# Fitting a helical minibinder to a helix-turn-helix regulator

This site poses a problem of mixed chemistry: exposed phenylalanine rings lie among arginines, lysines and acidic side chains. A binder has to cover the greasy surfaces while leaving each charge with water or a polar partner. The target is a helix-turn-helix transcriptional regulator from Pseudomonadota, and the binder is a three-helix protein of 92 residues.

Target sequence: MIEQEIALRILASPHLPMLRRLLHHGTAEQKIAQTIAYFNKHYADKIDIETLADEQSMSVSSFRQHFKKITGVSPLQYQKQLRLQNARRLMFKHHFDATSVAYEVGYESVSQFNREYARMFGEPPLRDMQRLKDDEMYFGRIV

Starting binder: GEEERQRHRQRVFFALMDHAFRKLRRILRRRRALEAAGDDDDDAYAALRREAFQVVTTAYTLYQAYLEDDDDVDFIRRAFRRYGDVLELAAQ

Computed backbone of the complex, before any changes:
């Protein structure tokens, strides 16, 4: 559903803590919000779902269920999306090349990074950066 | 100076984000039109979903890139207020 995909991308925002204060206050939601904050800081690291669930005093199945209810995806899919979104930012804002950024965000294979990037954003890294820069230049001239 | 360049960056941000959200509103309106007509063309819905996804992820990248180093509270508040409608549309 289009709404679920849009909500998922907004939930991956680094401003999620502010948005959650507007939405609800469940105990499970608080535990998942702490896990999301951990992912935002450590997305490049290997993530152990059993350890994360245990730290929140949840079974793995309960953790996965609540995580998917809130974020719309599994924890591992969320990490992948977070890695790719940060890679895009690093290339656009900080001018990292695709090879360097792949390793920076936790990929062990540039080929895998390129494929997953294109699947998520519709274009390979270089073409995507050109598109973003073209838009920035256009609007920079008219504002 | 540096303050003028920062204000220009902020104006560019809002122009880019407003452009993205106009696209998103158009996409959501077209989806609702398909629903109202009882259209069950899976390819049409999938195309709208892909377009919305690209708009949203681009808006997110711009949001991150422009706000990352900015500590102007008024700028951050305006950005959040102006684009909060996305959350309400996404919840529908």
């Amino acid at each position: 559903m289009i709404e679920q995909e849009i909500a998922l991308r907004i939930l991956a925002s680094p401003h999620l803590p502010m948005l959650r204060r507007l939405l609800h206050h469940g105990t499970a939601e608080q535990k998942i919000a702490q896990t999301i904050a951990y992912f935002n800081k450590h997305y490049a690291d290997k993530i152990d779902i059993e350890t994360l669930a245990d730290e929140q005093s949840m079974s793995v199945s309960s953790f996965r269920q609540h995580f998917k209810k809130i974020t719309g995806v599994s924890p591992l899919q969320y990490q992948k999306q977070l890695r790719l979104q940060n890679a895009r930012r690093l290339m656009f804002k900080h001018h990292f090349d695709a090879t360097s950024v792949a390793y920076e965000v936790g990929y062990e294979s540039v080929s895998q990074f390129n494929r997953e990037y294109a699947r998520m954003f519709g274009e390979p890294p270089l073409r995507d950066m050109q598109r973003l820069k073209d838009d920035e230049m256009y609007f920079g001239r008219i504002v | 100076g540096e303050e003028e360049r920062q204000r220009h960056r902020q104006r560019v941000f809002f122009a880019l984000m407003d452009h993205a959200f106009r696209k998103l509103r158009r996409i959501l309106r077209r989806r609702r039109a398909l629903e109202a007509a009882g259209d069950d063309d899976d390819d049409a819905y999938a195309a709208l979903r892909r377009e919305a996804f690209q708009v949203v992820t681009t808006a997110y990248t711009l949001y991150q890139a422009y706000l990352e180093d900015d500590d102007d509270v008024d700028f951050i508040r305006r950005a959040f207020r102006r684009y909060g409608d996305v959350l309400e549309l996404a919840a529908q």

All structures and outcomes here come from calculation, and none from a binding measurement. Each round makes changes to the baseline, the best binder so far.

## The target's C-terminal region and basic helix

Round 1 combines Val12→Ala with Tyr66→Phe and is predicted to weaken binding greatly. In the baseline, Val12 on the binder's first helix only grazes the target around Phe139, while Tyr66 on the second helix hydrogen-bonds to target Glu136. Phenylalanine lacks the hydroxyl for that bond, a plausible cost, but the variant cannot be placed reliably and neither change is tested alone.

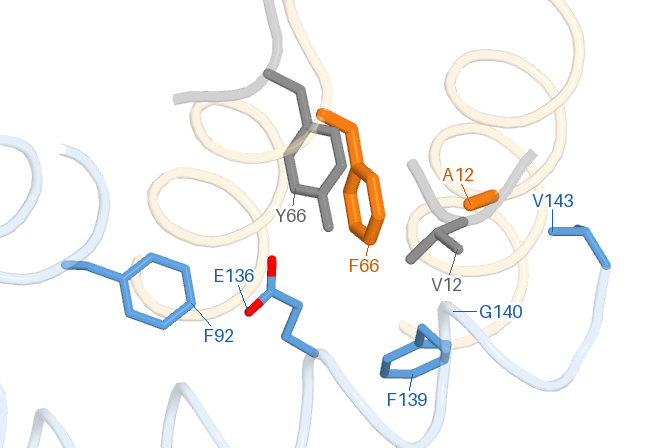
Val12→Ala and Tyr66→Phe, with old side chains in gray, new ones in orange, and target residues including Phe92, Glu136 and Phe139 in blue. Here and below, any dashes link polar atoms that lie close in one sampled model; the discussion ignores those that don't recur across predictions.

In round 2, Val12→Asn with Arg49→Leu scores far below the baseline. No dependable complex emerges. Asparagine brings an amide close to the ring of target Phe139, and leucine shortens a second-helix side chain that lies against target Ile2. Either could be responsible.

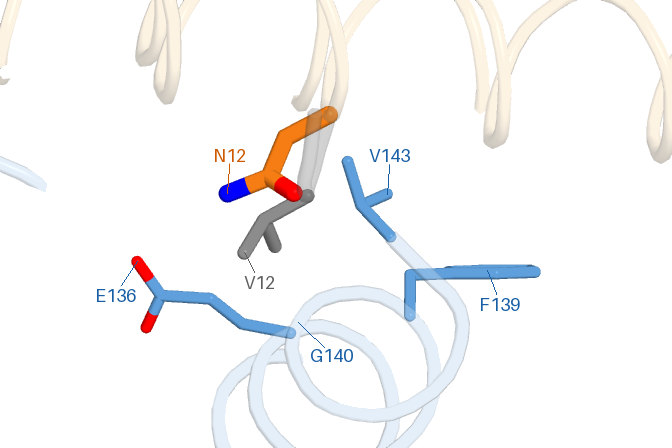
Val12→Asn beside target Glu136, Phe139, Gly140 and Val143.

Thr61→Asp and Gln92→Lys, in round 3, are strongly disfavored by the calculation. Binder Thr61 rests against target Arg88 and hydrogen-bonds to it, whereas the binder's terminal Gln92 has no lasting contact. Aspartate might seem a natural partner for arginine, yet the binding mode becomes uncertain. Perhaps threonine's shape matters here, or a carboxylate is too costly to desolvate.

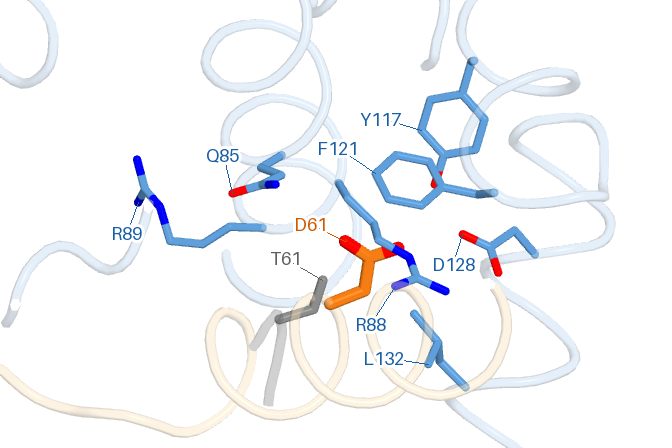
Thr61→Asp, laid onto the baseline pose, near target Gln85, Arg88 and Arg89.

With Val12→Ile and Gln54→Asn in round 4, the modelled interface deteriorates sharply. Binder Gln54 reaches from the second helix to hydrogen-bond with the backbone of target Met120 and lie against Phe121. Asparagine, one methylene shorter, may fall short. Without a trustworthy pose, however, the extra bulk at binder position 12 cannot be excluded.

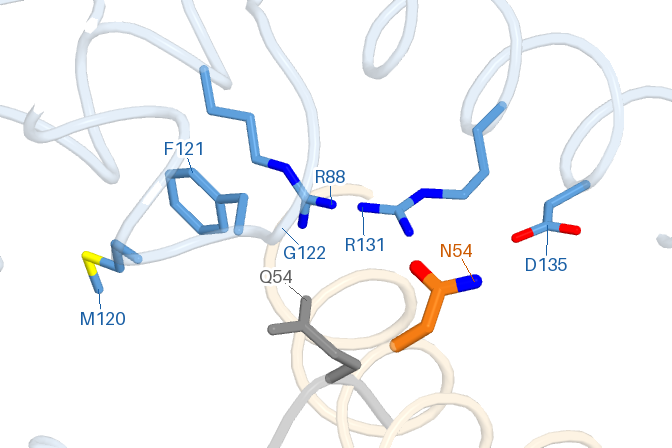
Gln54→Asn near target Arg88, Met120 and Phe121.

Round 5, Tyr66→Lys with Glu68→Gln, is predicted to impair binding severely. Binder Glu68 forms a salt bridge with target Arg89 and a hydrogen bond with His94. Lysine could in principle replace tyrosine as a partner for target Glu136, but no convincing arrangement appears. Both changes make the binder more positive beside a basic patch, which probably suits it poorly.

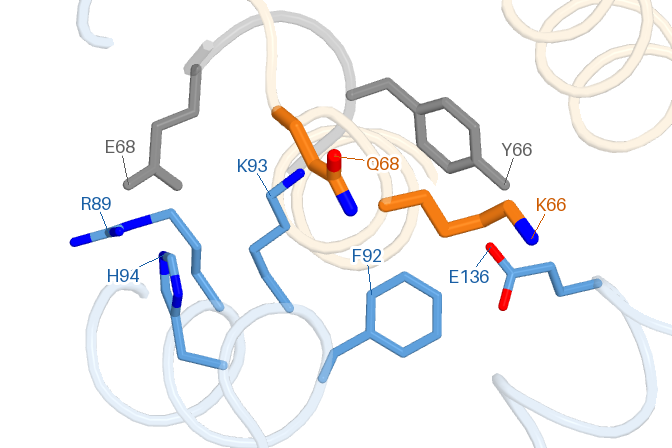
Glu68→Gln and Tyr66→Lys, laid onto the baseline pose, with target Arg89, Lys93, His94 and Glu136.

Leu16→Tyr and Ala65→Gly leave round 6 scoring far below the baseline. On the first helix, binder Leu16 covers target Asp135, Glu136 and Phe139; on the second, Ala65 tucks against target Phe92 and Lys93. Glycine removes that methyl group and tends to loosen helices, while tyrosine demands more room. The variant's placement is too doubtful to separate these effects.

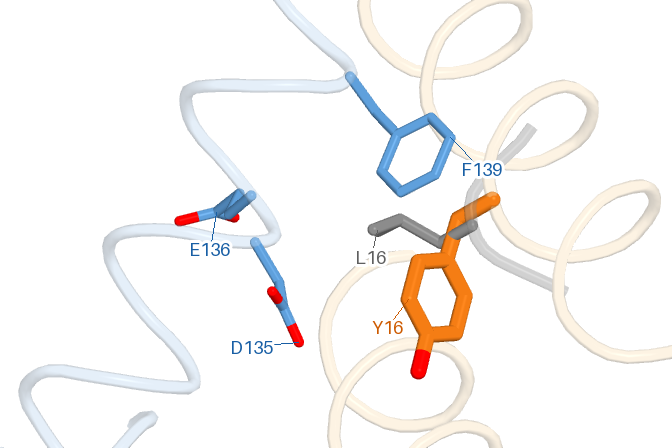
Leu16→Tyr beside target Asp135, Glu136 and Phe139.

Round 7 pairs Leu24→Arg with Tyr66→Val and is heavily disfavored. Arginine puts a charge where the binder's first helix meets target Ile6, and valine cannot hydrogen-bond to target Glu136. Both are credible liabilities, though there is no settled pose in which to check them.

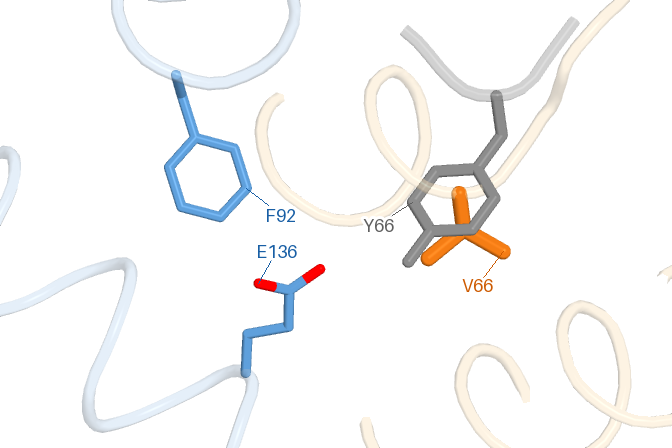
Tyr66→Val with target Phe92 and Glu136.

In round 8, Leu16→Tyr with Ala90→Met scores about level with the baseline and is not kept. Binder Tyr16 retains leucine's contacts and adds a hydrogen bond to target Asp135, and a shift in pose brings binder Val12 against target Phe139. In the binder's tail, Met90 merely brushes target Glu3, where alanine sits against target Ala7. Tyrosine can evidently fit, which points suspicion at the glycine of round 6.

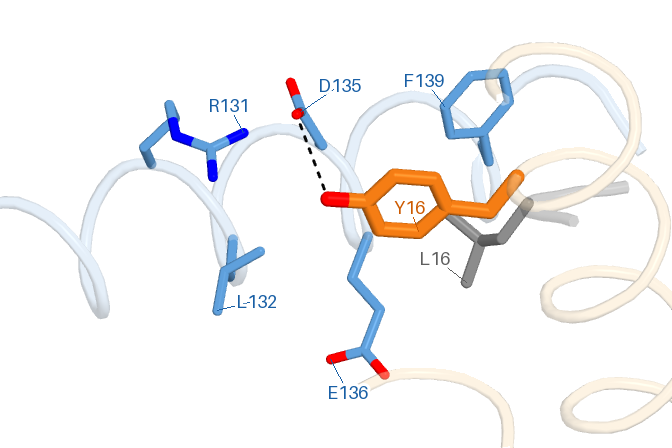
Leu16→Tyr among target Leu132, Asp135, Glu136 and Phe139.

## The binder's central helix and its flanks

Round 9 introduces His8→Tyr and Phe80→Leu, and predicted binding weakens greatly. Binder His8 lies against Gly140 and Val143 at the target's C-terminus, where a larger ring might fit badly. Phe80, on the binder's third helix, has no consistent target partner. The variant docks ambiguously, so the cause stays open.

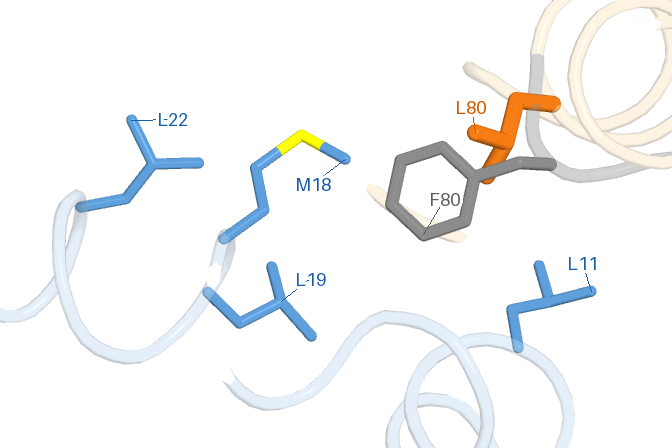
Phe80→Leu with target Leu11, Met18, Leu19 and Leu22.

Leu62→Val and Gln64→Leu, in round 10, are predicted to impair binding, so the starting design remains the baseline. Binder Leu62 rests on target Phe92, which valine hardly reaches. Binder Gln64 lies along target Arg89, whereas leucine in the shifted pose only skims target Ser13 and Pro14. A new contact between binder Phe53 and target Ile6 apparently does not compensate.

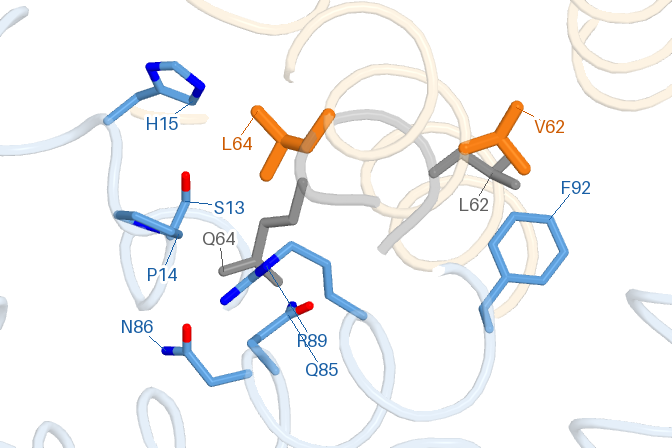
Gln64→Leu and Leu62→Val with target Ser13, Pro14, Arg89 and Phe92.

With Tyr60→Asn and Phe80→Arg in round 11, the modelled interface improves, and both changes enter the baseline. The local contacts do not explain this. Binder Tyr60 touches target Ala12 and Gln85 and hydrogen-bonds to the Ala12 backbone, while Asn60 holds no stable contact here, and binder Arg80 approaches the like charge of target Arg20. The benefit may come from the altered pose, in which binder Val12, Val56 and Tyr66 settle against target Phe139, Leu11 and Phe92, respectively.

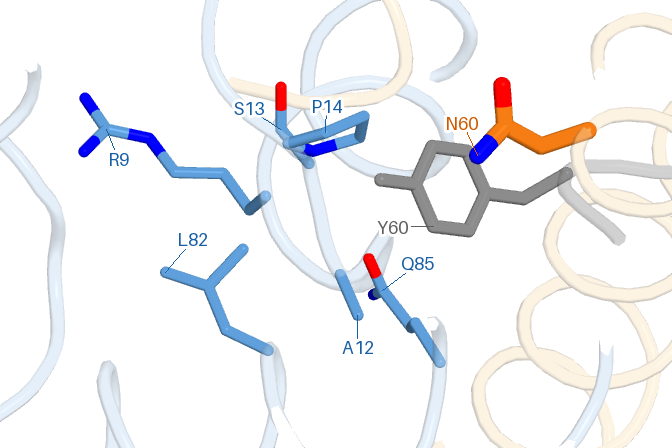
Tyr60→Asn near target Ala12, Ser13, Pro14 and Gln85.

Round 12, Val12→Thr with Leu89→Gly, is predicted to strengthen binding, and this pair is also carried forward. Threonine keeps valine's branched shape and its contact with target Phe139, and also meets Gly140. In the binder's tail, Leu89 grazes target Pro17, and glycine grazes both Pro17 and Met18. As the pose adjusts, binder Glu68 gains packing against target Arg89 while binder Asp69 loses it against target Lys93. The gain cannot be assigned to either change alone.

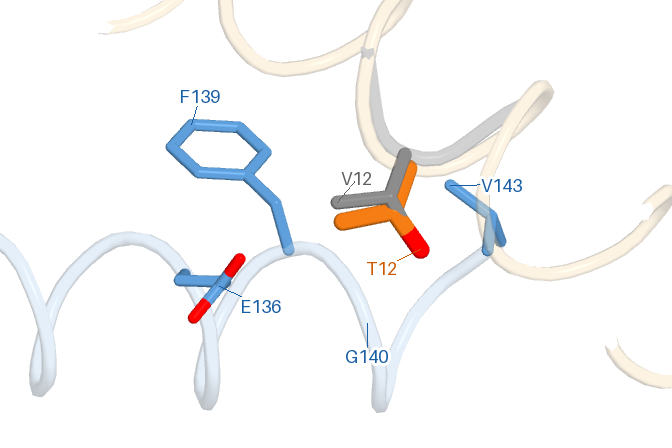
Val12→Thr beside target Glu136, Phe139, Gly140 and Val143.

## Around target Phe92, Val143 and Arg88

Leu62→Tyr and Glu88→Ala leave predicted binding essentially unchanged in round 13, and the baseline stands. Binder Tyr62 still covers target Phe92 and extends to Leu132, hydrogen-bonding to its backbone. Binder position 88, on the third helix, trades a glancing contact with target Pro14 for one with Arg9. Binder Glu68 loses its packing against target Arg89 as the pose moves, possibly offsetting the new bond.

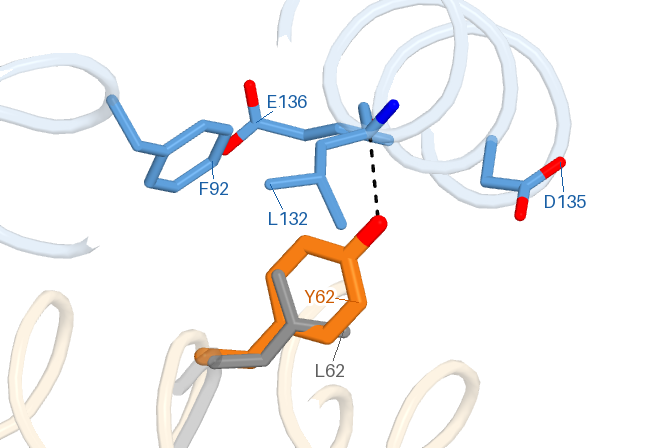
Leu62→Tyr with target Phe92, Leu132, Asp135 and Glu136.

In round 14, Arg11→Lys with Arg32→Glu scores below the baseline. Both sit on the binder's first helix, where position 11 still touches target Val143 and position 32 remains without a regular partner. The cost may lie farther away: in the shifted pose, binder Glu68 loses its packing against target Arg89 and Lys93 and its salt bridge to the latter, although binder Asp69 moves against that lysine.

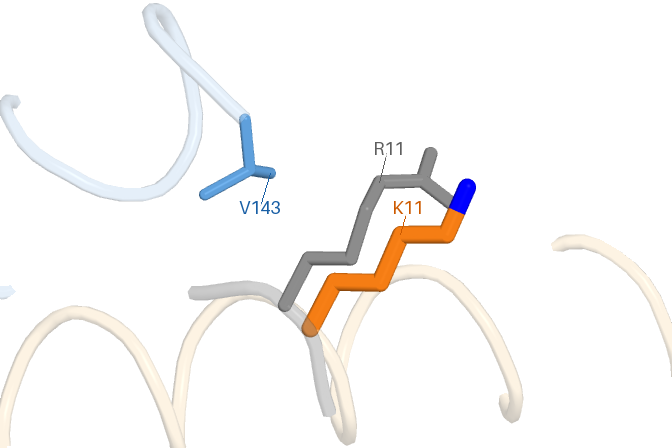
Arg11→Lys beside target Val143.

Round 15 makes Thr57→Gln and Thr61→Gln, and the modelled interface deteriorates drastically. Binder Thr57 touches target Phe121 and hydrogen-bonds through its own backbone to target Arg88, while binder Thr61 lies against target Arg88 and Arg89. The variant has no credible placement, perhaps because glutamines are too long for such a close approach.

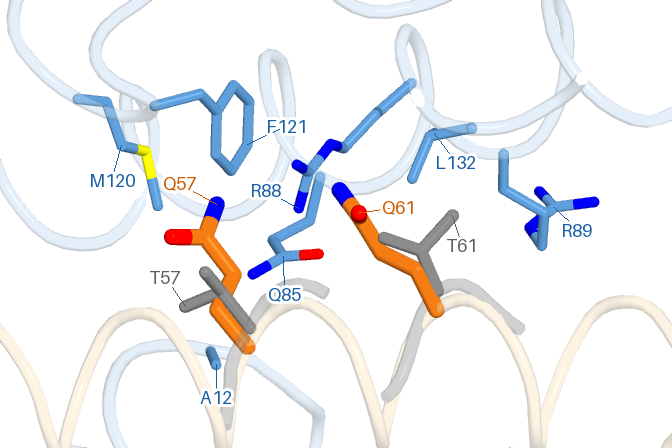
Thr57→Gln and Thr61→Gln, laid onto the baseline pose, with target Arg88, Arg89 and Phe121.

Ala65→Phe and Asp85→Asn, in round 16, are strongly disfavored. Binder Phe65 meets target Phe92 and Lys93 as alanine does, but its neighbors suffer: Tyr66 comes off target Phe92, Glu68 loses packing against target Arg89, and Asp69 loses its salt bridge to target Lys93. Position 85 on the binder's third helix has no lasting contact in either form, so crowding by the ring seems the likelier cause.

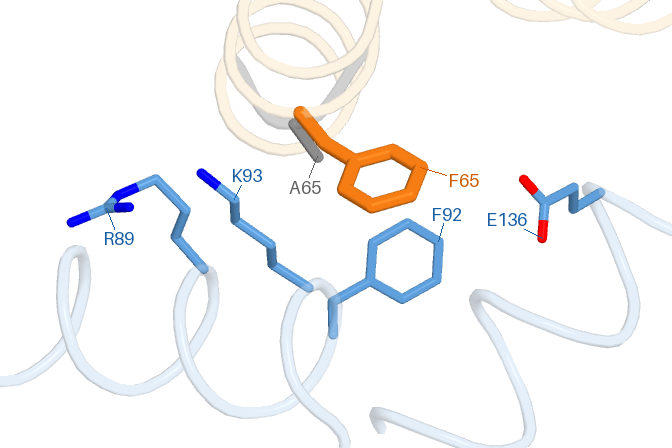
Ala65→Phe among target Arg89, Phe92, Lys93 and Glu136.

Round 17, Ala65→Gln with Val86→Gln, is predicted to weaken binding severely. The complex is poorly defined. Glutamine may not fit the space that alanine occupies against target Phe92 and Lys93. Binder Val86 has no persistent target contact, though replacing it could disturb the third helix.

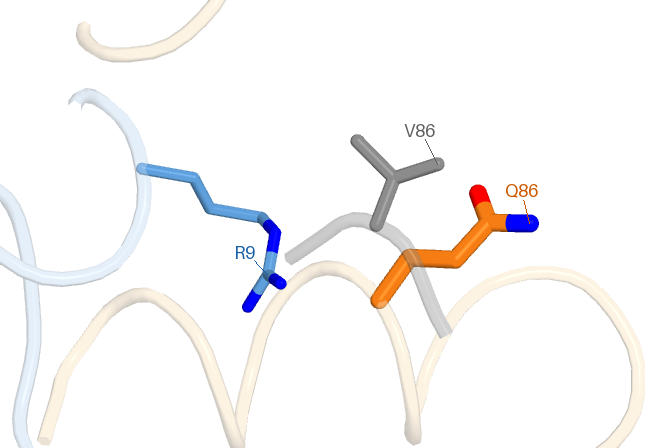
Val86→Gln, laid onto the baseline pose, near target Arg9.

## The whole interface

The best design is the one from round 12, carrying Val12→Thr, Tyr60→Asn, Phe80→Arg and Leu89→Gly. It scores far above the start, and its interface is predicted with confidence.

Final binder: GEEERQRHRQRTFFALMDHAFRKLRRILRRRRALEAAGDDDDDAYAALRREAFQVVTTANTLYQAYLEDDDDVDFIRRARRRYGDVLEGAAQ

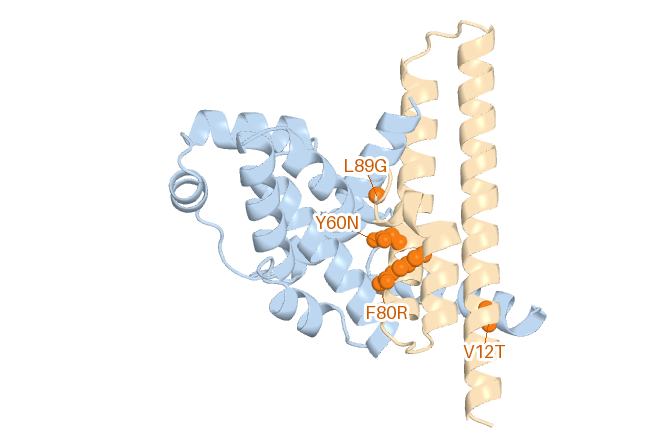
The final complex, with the target in pale blue, the binder in pale orange and side chains that differ from the start as orange spheres.

The predictions favor a binder whose second helix carries the center of the interface. Compact threonines at 57, 58 and 61 gather around target Arg88, binder Phe53 covers target Leu8 and Met120, and binder Gln54 reaches the Met120 backbone. Target Phe92 is met by a sizeable side chain at binder position 62, a small alanine at 65 and a tyrosine at 66, whose hydroxyl also engages target Glu136. Acidic binder residues at 68 and 69 answer target Arg89 and Lys93.

On one flank, binder Thr12, Ala15, Leu16 and His19 surround target Phe139, with binder His8 and Arg11 against the target's C-terminal end. On the other, binder Asn60 now hydrogen-bonds to the backbone of target Ala12, and the backbone of binder Leu87 bonds to target Ser13.

Because the changes come in pairs, lessons about single positions remain inferences. The calculation disfavors designs that replace binder Ala65 or Tyr66, lengthen the threonines at 57 and 61, put a charge at 61, shorten Gln54 or Leu62, or neutralize Glu68. It favors keeping that central set intact while nearby changes let the helices settle against the target's aromatic rings.